# Shaping a nanobody loop against a ribbon-helix-helix protein

A lysine stands on a helix of the target, offering a binder both a positive tip and a long hydrocarbon stem. The target is a putative DNA-binding ribbon-helix-helix protein from Sulfurisphaera, possibly one domain of it, and the binder is a 125-residue nanobody. Every structure and binding effect here is computed, and none is measured.

Target sequence: MKISIPKEWYEILLKISKDRKVKFNDLVIQIYNSSECLNLQYVEPTKYKNINVECECKDLIKHLKYYLFCLHE

Starting nanobody: QVQLVESGGGLVQTGGSLRLSCAASGRTSSIYAMGWFRQAPGKEREFVSSILLSDGSTFYANSVKGRFTISRDNAKNTVYLQMNSLKAEDTAVYYCAASNLDTEFTYIRYLYDYWGQGTQVTVSS

Structure prediction before any mutation:
């Protein structure tokens, strides 16, 4: 699936992927199935990046937001 | 291989001032940004201020704007945080951080690669 996410979300996820030595797509799937979150400071995004993810993930963007910022909705 | 050492923390009364220093050593040529974060007991580590080493651009959390000033020396191996008009809510351990990433998102703690051990700042009435 193709999704558009804030550029800063992509940079964080890419760094997590590199630090944990997990392929980016596998990390996204792990996050989708996780209930934990990082509680990073949220700032309203202004720049976006299109990414491809091999996942049939309903509401993927909501899961990514929760994981990064502990924010629902 | 970068080491960061903070100094200048201490006890001060409300309305007082402190100046924190962070000395960077090791492979400092790869550092694109340096910043200050703080952590109060029971809270997450939060952004305070950052400086881009390329052009000297500075950034501040809204809670410290107008009170705190980040700067660097001419050798660019040391950054400073001048903290004025201190409040009780500024009480925290202050951490210096450095990033290898050429990123504009210097408020995001996860994007910093190197961290100091922290220096305690306590603001009392």
């Amino acid at each position: 699936m193709k999704i558009s996410i804030p550029k800063e979300w992509y940079e964080i996820l890419l760094k997590i992927s590199k630090d944990r030595k997990v392929k980016f797509n596998d990390l996204v799937i792990q996050i989708y199935n996780s209930s934990e979150c990082l509680n990073l400071q949220y700032v309203e995004p202004t720049k976006y990046k299109n990414i491809n993810v091999e996942c049939e993930c309903k509401d993927l963007i909501k899961h990514l937001k929760y994981y990064l910022f502990c924010l629902h909705e | 291989q970068v080491q960061l050492v903070e100094s200048g923390g201490g006890l001060v009364q409300t309305g007082g001032s402190l100046r924190l220093s962070c000395a960077a050593s090791g492979r400092t040529s790869s550092i694109y940004a340096m910043g200050w974060f703080r952590q109060a007991p029971g809270k997450e580590r939060e952004f305070v201020s950052s400086i881009l080493l390329s052009d000297g651009s500075t950034f501040y959390a809204n809670s410290v704007k107008g009170r705190f000033t980040i700067s660097r020396d001419n050798a660019k191996n040391t950054v400073y945080l001048q903290m004025n008009s201190l409040k009780a809510e500024d009480t925290a351990v202050y951490y210096c951080a450095a990033s290898n990433l050429d990123t504009e998102f210097t408020y995001i703690r996860y994007l910093y690669d190197y961290w100091g051990q922290g220096t305690q700042v306590t603001v009392s009435s």

Numbering runs sequentially along each chain, without an antibody scheme. That lysine is the target's Lys15. Beside it lie nonpolar Ile12, Ile16 and Leu40, with charged Lys7, Glu8, Glu11 and Lys47 nearby. The nanobody meets them through its CDR3 loop, home to every position from 101 to 113 discussed below. Mutations are always in the binder, and each step is compared with the working design, the best so far.

## F105I + D113Q

The binder's Phe105 rests on the target's Lys7, Glu8 and Glu11, while Asp113 forms a salt bridge with Lys15. Is the F105I + D113Q variant predicted to be the better binder?

No, it is predicted to be far worse, and the starting design stays. No reliable binding pose emerges. Losing a broad ring and a charge pair together may remove too much support.

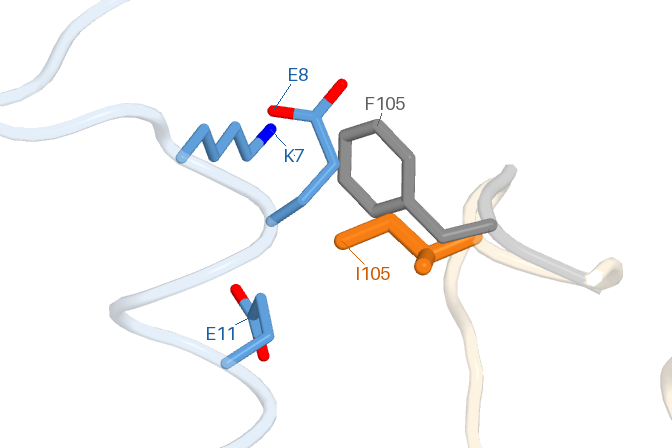
F105I beside the target's Lys7, Glu8 and Glu11, with the old side chain gray, the new one orange and target residues blue. These views use one predicted model apiece and draw its polar contacts as dashes; the text counts only contacts that most of the models share.

## I31T + Y110L

Ile31, in CDR1, makes no lasting target contact, whereas Tyr110 lies against the target's Ile12, Lys15, Ile16 and Leu40. Would I31T + Y110L count as affinity maturation?

Yes, predicted affinity improves, and this becomes the working design. Thr31 also stays clear of the target, and Leu110 keeps only Leu40, so the contacts do not explain the gain. Removing a hydroxyl from nonpolar surroundings might help, but neither mutation is tested alone.

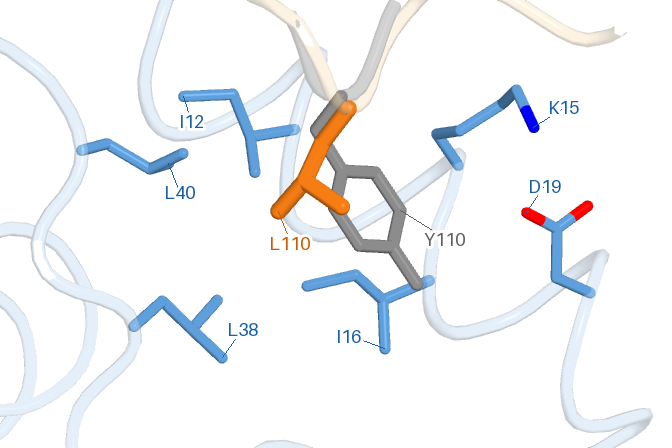
Y110L among the target's Ile12, Lys15, Ile16 and Leu40.

## L111V + D113F

Leu111 sits against the target's Ile12 and Lys15, and Asp113 pairs with the lysine's charge. Would the nanobody bind better or worse after L111V + D113F?

Much worse, the prediction says, and the pair is dropped. The model cannot place the binder with confidence. Valine has a shorter reach and phenylalanine cannot form a salt bridge, so Lys15 plausibly loses partners at both stem and tip.

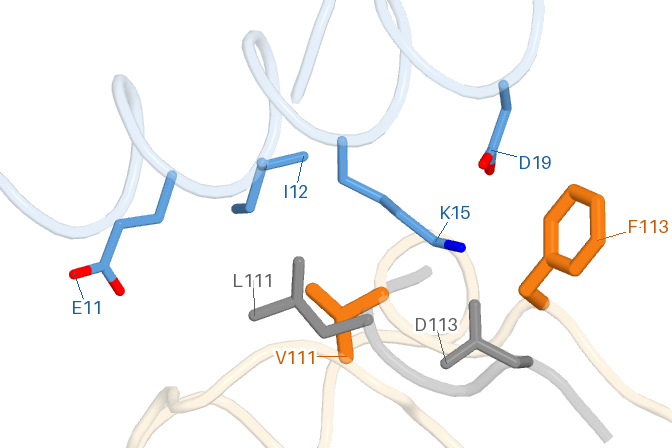
L111V + D113F with the target's Glu11, Ile12, Lys15 and Asp19.

## L101I + Y107H

Leu101 touches the target's Lys15, and Tyr107 leans on Val43. Does L101I + Y107H strengthen, weaken or preserve binding?

It weakens binding, by this estimate, and is not kept. Both new residues retain those partners. The binder's Phe47 gains a backbone hydrogen bond to Gln41 and Glu104 settles against Lys47, but Leu111 loses Ile12. That lost nonpolar contact may outweigh the gains.

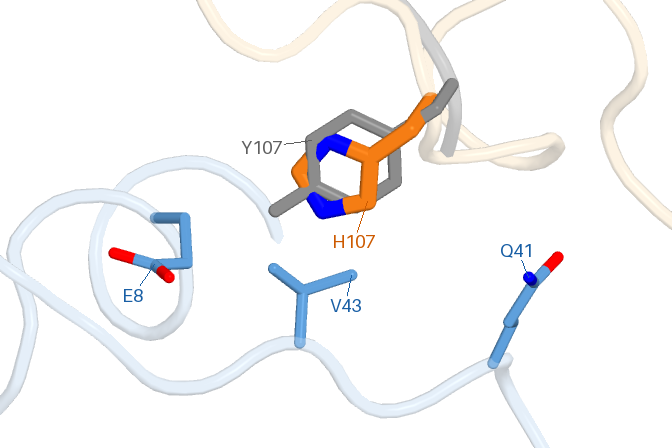
Y107H near the target's Glu8, Gln41 and Val43.

## L101V + L110F

Leu101 lies against the target's Lys15, while Leu110 reaches only Leu40. Does L101V + L110F leave binding unchanged?

No, predicted binding goes up, and both mutations join the working design. Val101 still touches Lys15, and Phe110 spans Ile12, Lys15, Ile16 and Leu40. Glu104 and Phe105 gain packing against Lys47, and Ile108 against Val43. Meanwhile Tyr107 leaves Val43, and Arg109 loses Leu40 and its hydrogen bond to the Leu38 backbone.

A ring that covers the nonpolar patch without tyrosine's hydroxyl is a plausible reason, though Val101 may contribute.

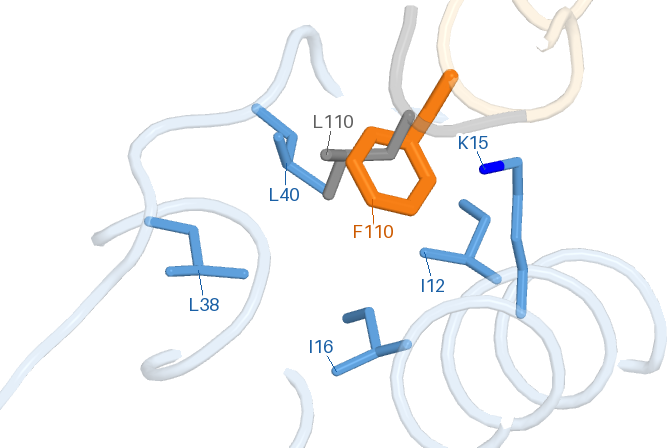
L110F with the target's Ile12, Lys15, Ile16, Leu38 and Leu40.

## F110M + Y112W

Phe110 now covers that patch, and its neighbor Tyr112 only grazes the target's Lys15. How would the affinity of an F110M + Y112W variant compare?

It is predicted to be far lower, so the working design stands. No dependable pose is found. Flexible methionine may cover the patch less well than a rigid ring, or bulky tryptophan may disturb the loop.

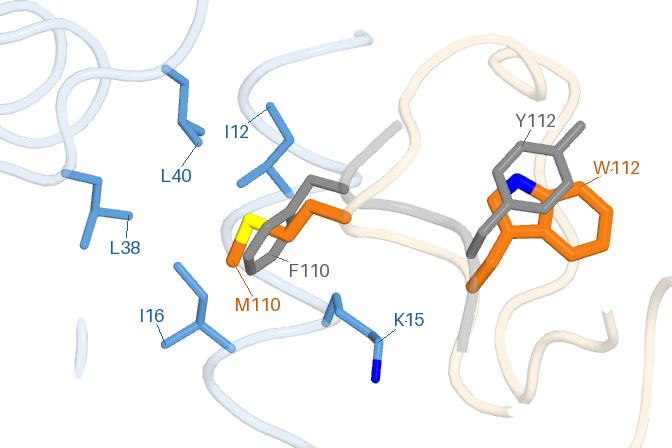
F110M + Y112W near the target's Ile12, Lys15, Ile16 and Leu40.

## T103S + F110P

Thr103 hydrogen-bonds to the target's Glu11, and Phe110 sits on the patch around Ile12. Is T103S + F110P predicted to give the better binder?

No, a far worse one, which is set aside. Its position on the target is uncertain. Serine keeps a hydroxyl, so suspicion falls more on proline, which removes the aromatic surface and constrains the backbone.

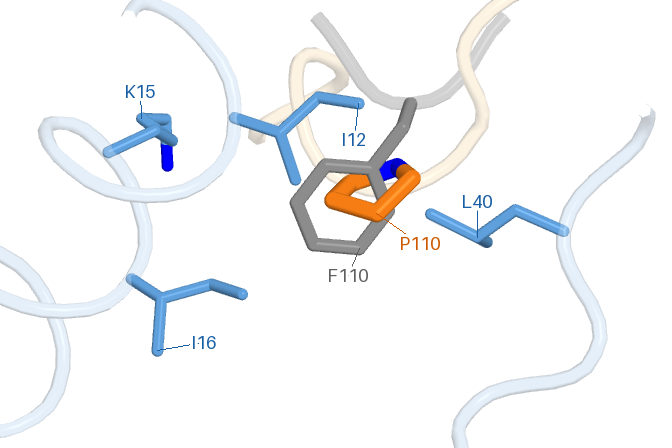
F110P facing the target's Ile12, Lys15, Ile16 and Leu40.

## F110A + L111A

Phe110 and Leu111 share the target's Ile12 and Lys15. The first also reaches Ile16 and Leu40, and the second Glu11. Would F110A + L111A mature affinity?

No, it sharply erodes predicted affinity and is discarded. The complex has no convincing arrangement. Two methyl groups probably cannot bury the surface that two large nonpolar side chains cover.

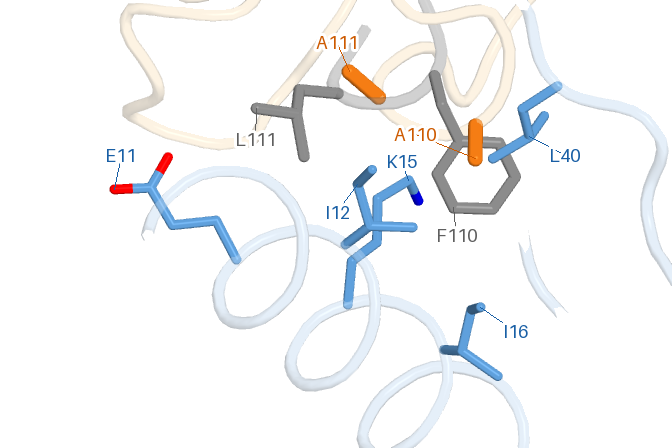
F110A + L111A with the target's Glu11, Ile12, Lys15, Ile16 and Leu40.

## E104W + F110V

Glu104 forms salt bridges with the target's Lys7 and Lys47, while Phe110 occupies the nonpolar patch. Would binding be better or worse after E104W + F110V?

Far worse, according to the model, which finds no trustworthy pose. Neither mutation is kept. Tryptophan cannot balance the two lysines' charges, and valine is probably too short to span the patch.

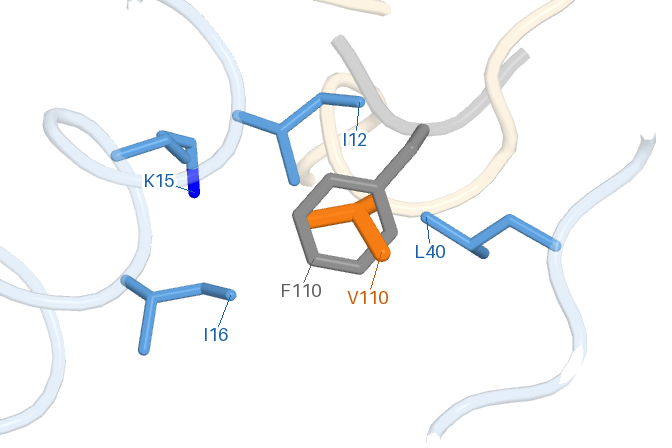
F110V beside the target's Ile12, Lys15, Ile16 and Leu40.

## I108L + L111E

Ile108 contacts the target's Glu8, Ile12 and Val43, and Leu111 contacts Glu11, Ile12 and Lys15. Is I108L + L111E expected to strengthen, weaken or preserve binding?

It weakens binding greatly, by this estimate, and is left behind without a credible pose. Although glutamate could in principle pair with Lys15, it would put a charge against Ile12 and near the like-charged Glu11. The altered branching at 108 may add to the cost.

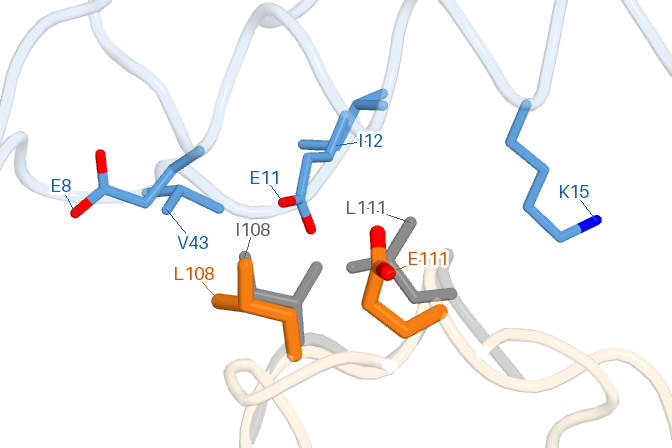
I108L + L111E laid onto the earlier design's pose, with the target's Glu8, Glu11, Ile12, Lys15 and Val43.

## F105I + R109N

Phe105 lies across the target's Lys7, Glu8, Glu11 and Lys47, while Arg109 just brushes Gln41. Does F105I + R109N leave binding as it is?

No, predicted binding falls steeply, and the working design is retained. Asn109 hydrogen-bonds to Gln41, and Tyr107 gains contacts with Glu8 and Val43. However, Ile105 misses Lys47, and Glu104 no longer packs against that lysine. The new contacts apparently cannot make up for what the ring or the arginine supplies.

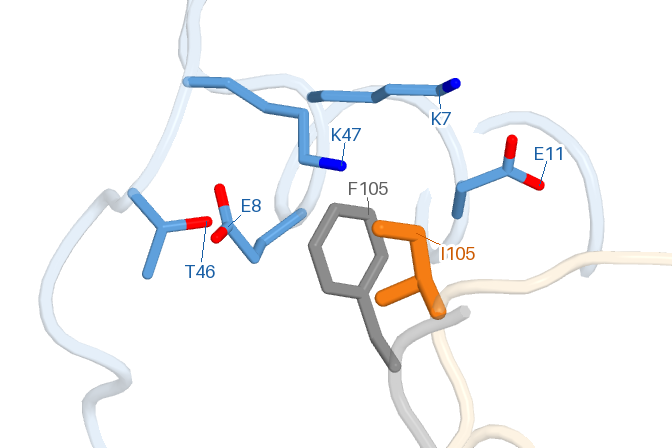
F105I with the target's Lys7, Glu8, Glu11, Thr46 and Lys47.

## F105Y + Y107I

Phe105 touches the same four charged target residues, and Tyr107 makes only glancing contact with Glu8. How would affinity compare with just F105Y + Y107I changed?

Modelled affinity is far lower, and the pair is rejected. Tyr105 keeps Lys7, Glu8 and Glu11 but not Lys47, and Ile107 holds no lasting contact. Glu104 also loses its packing on Lys47, and Leu111 leaves Ile12. Either mutation could be shifting the loop.

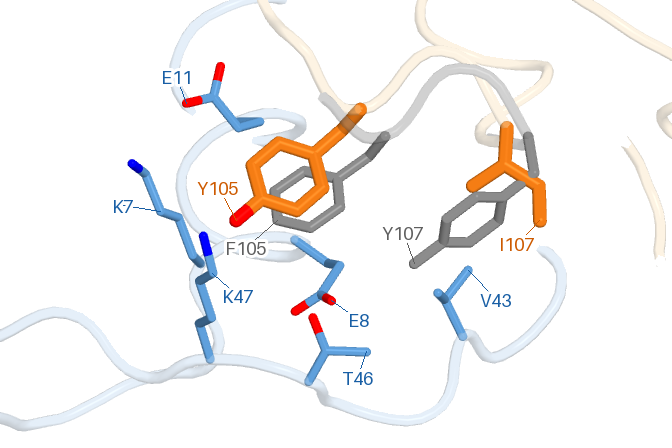
F105Y + Y107I near the target's Lys7, Glu8, Glu11, Val43 and Lys47.

## T103R + Y107S

Thr103 makes its hydrogen bond to the target's Glu11, and Tyr107 skims Glu8. Is the T103R + Y107S variant predicted to bind better?

No, far worse, so nothing changes. The model settles on no firm pose. Arginine could complement Glu11, but it is much longer than threonine and may be repelled by Lys15. Serine at 107 may also remove support within the loop.

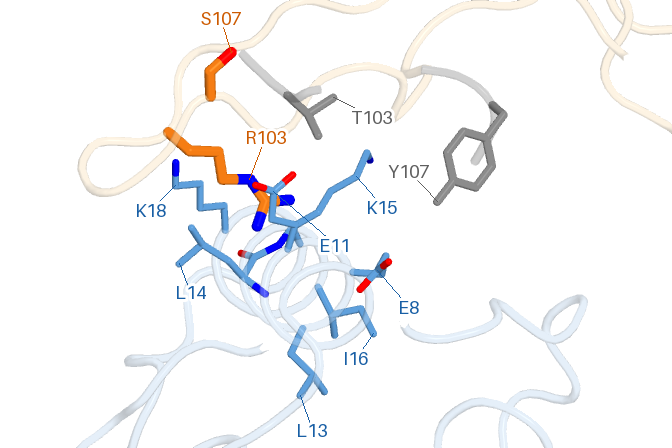
T103R + Y107S laid onto the earlier design's pose, near the target's Glu8, Glu11 and Lys15.

## E104S + F110Q

Glu104 bridges the target's Lys7 and Lys47, and Phe110 covers Ile12, Lys15, Ile16 and Leu40. Would E104S + F110Q be an affinity-maturing change?

No, predicted affinity erodes badly, and the variant is dropped with its pose unresolved. Serine gives up the charge pairing, and glutamine offers a polar amide to a largely nonpolar surface. Either could account for the loss.

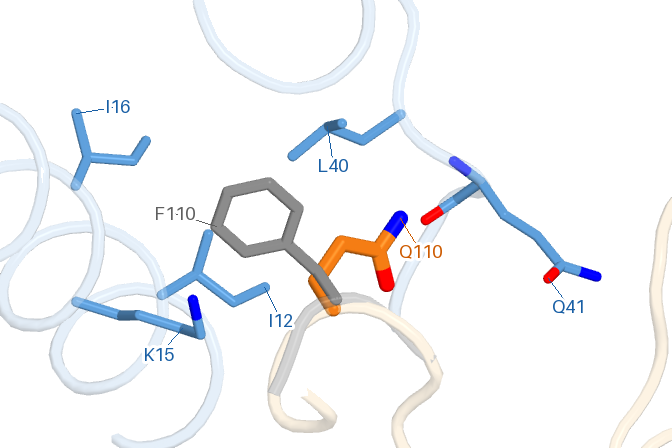
F110Q laid onto the earlier design's pose, with the target's Ile12, Lys15, Ile16, Leu40 and Gln41.

## T103L + L111M

Both positions meet the target's Glu11, Thr103 by a hydrogen bond and Leu111 by packing that extends to Ile12 and Lys15. Would the nanobody bind better or worse after T103L + L111M?

Much worse, by prediction, and neither is adopted. Met111 keeps all three partners, but Leu103 has no stable contact. Glu104 shifts its packing from Lys47 to Lys7 and comes close to the like-charged Glu11, while Tyr107 regains Val43. The missing hydrogen bond and the new repulsion are likely costs.

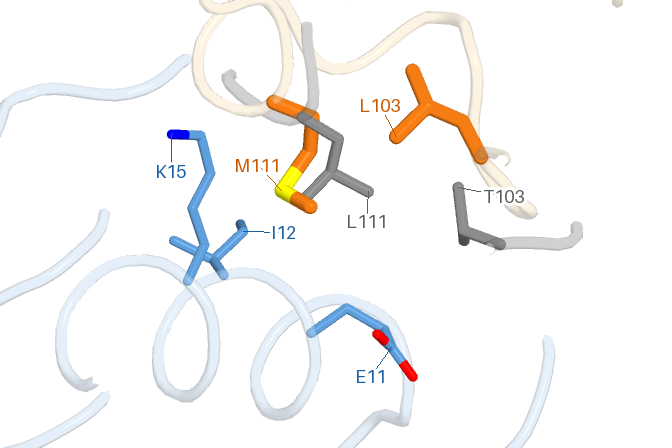
T103L + L111M with the target's Glu11, Ile12 and Lys15.

## F105Y + R109Q

Phe105 reaches from the target's Lys7, Glu8 and Glu11 to Lys47, and Arg109 lightly touches Gln41. Does F105Y + R109Q strengthen, weaken or preserve binding?

It weakens binding severely, by this estimate, and is not carried forward. Gln109 still only grazes Gln41, and Tyr107 gains a hydrogen bond to Glu8. Tyr105 again misses Lys47, and Glu104 loses both its Lys7 salt bridge and its packing on Lys47. The recurring pattern suggests that the added hydroxyl unsettles this corner, though it is never tested alone.

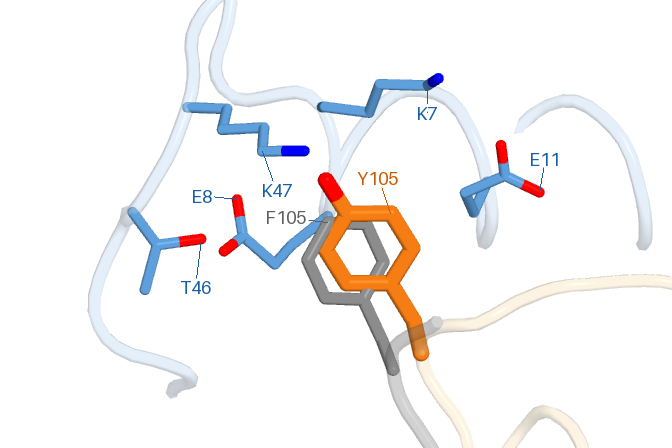
F105Y beside the target's Lys7, Glu8, Glu11, Thr46 and Lys47.

## F110W + D113S

Phe110 covers the nonpolar patch, and Asp113 pairs with the target's Lys15 while lying near the like-charged Asp19. Does F110W + D113S leave binding unchanged?

No, computed binding drops sharply, and the working design stays. Trp110 keeps Ile12 and Leu40 and reaches Gln41, hydrogen-bonding to its backbone, but gives up Lys15 and Ile16. Ser113 hardly meets Lys15. Any relief from Asp19 seems too small to repay the weaker hold on that lysine.

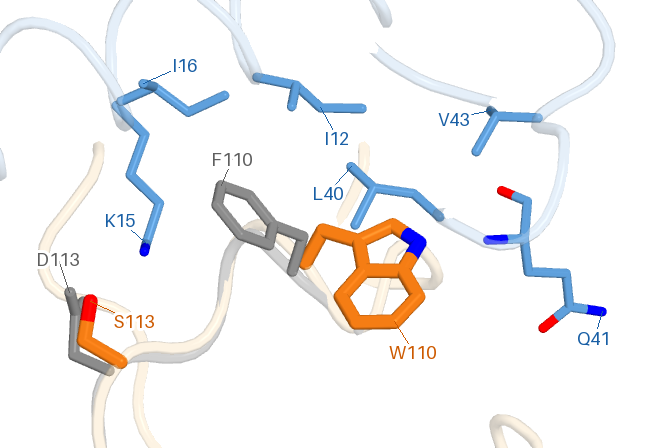
F110W + D113S with the target's Ile12, Lys15, Ile16, Leu40, Gln41 and Val43.

## What this target wants

The best design carries I31T + L101V + Y110F relative to the start. It is predicted to bind far better, with a confidently modelled interface.

Final nanobody: QVQLVESGGGLVQTGGSLRLSCAASGRTSSTYAMGWFRQAPGKEREFVSSILLSDGSTFYANSVKGRFTISRDNAKNTVYLQMNSLKAEDTAVYYCAASNVDTEFTYIRFLYDYWGQGTQVTVSS

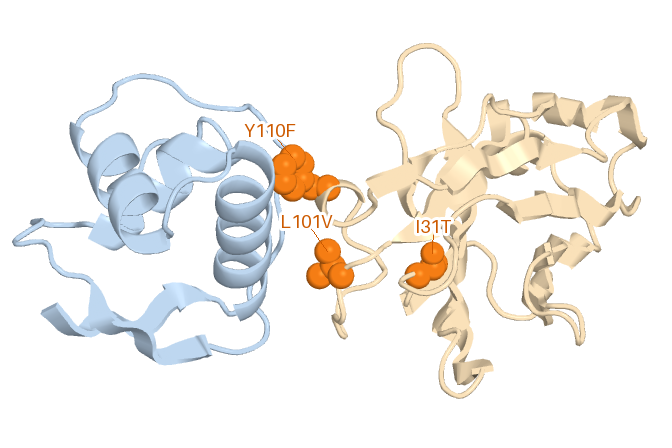
The final complex, with the target pale blue, the binder pale orange and side chains that differ from the start as orange spheres.

Because mutations come in pairs, preferences at single positions remain inferences. The predictions favor a nonpolar center, with the binder's Phe110 across Ile12, Lys15, Ile16 and Leu40, flanked by Ile108 and Leu111 on Ile12. Leucine at 110 also appears in an improved design, whereas variants with Met, Pro, Ala, Val, Gln or Trp there all fare poorly.

Around that center, they favor enclosing the target's Lys15, with Val101 and Leu111 alongside it and Asp113 at its charge. They also favor a small hydrogen-bond donor at 103 for Glu11, as threonine provides, an acid at 104 between Lys7 and Lys47, and phenylalanine at 105 reaching Lys47.

They argue against removing either acid, shrinking or charging position 111, and giving up established packing for an extra hydrogen bond at the rim.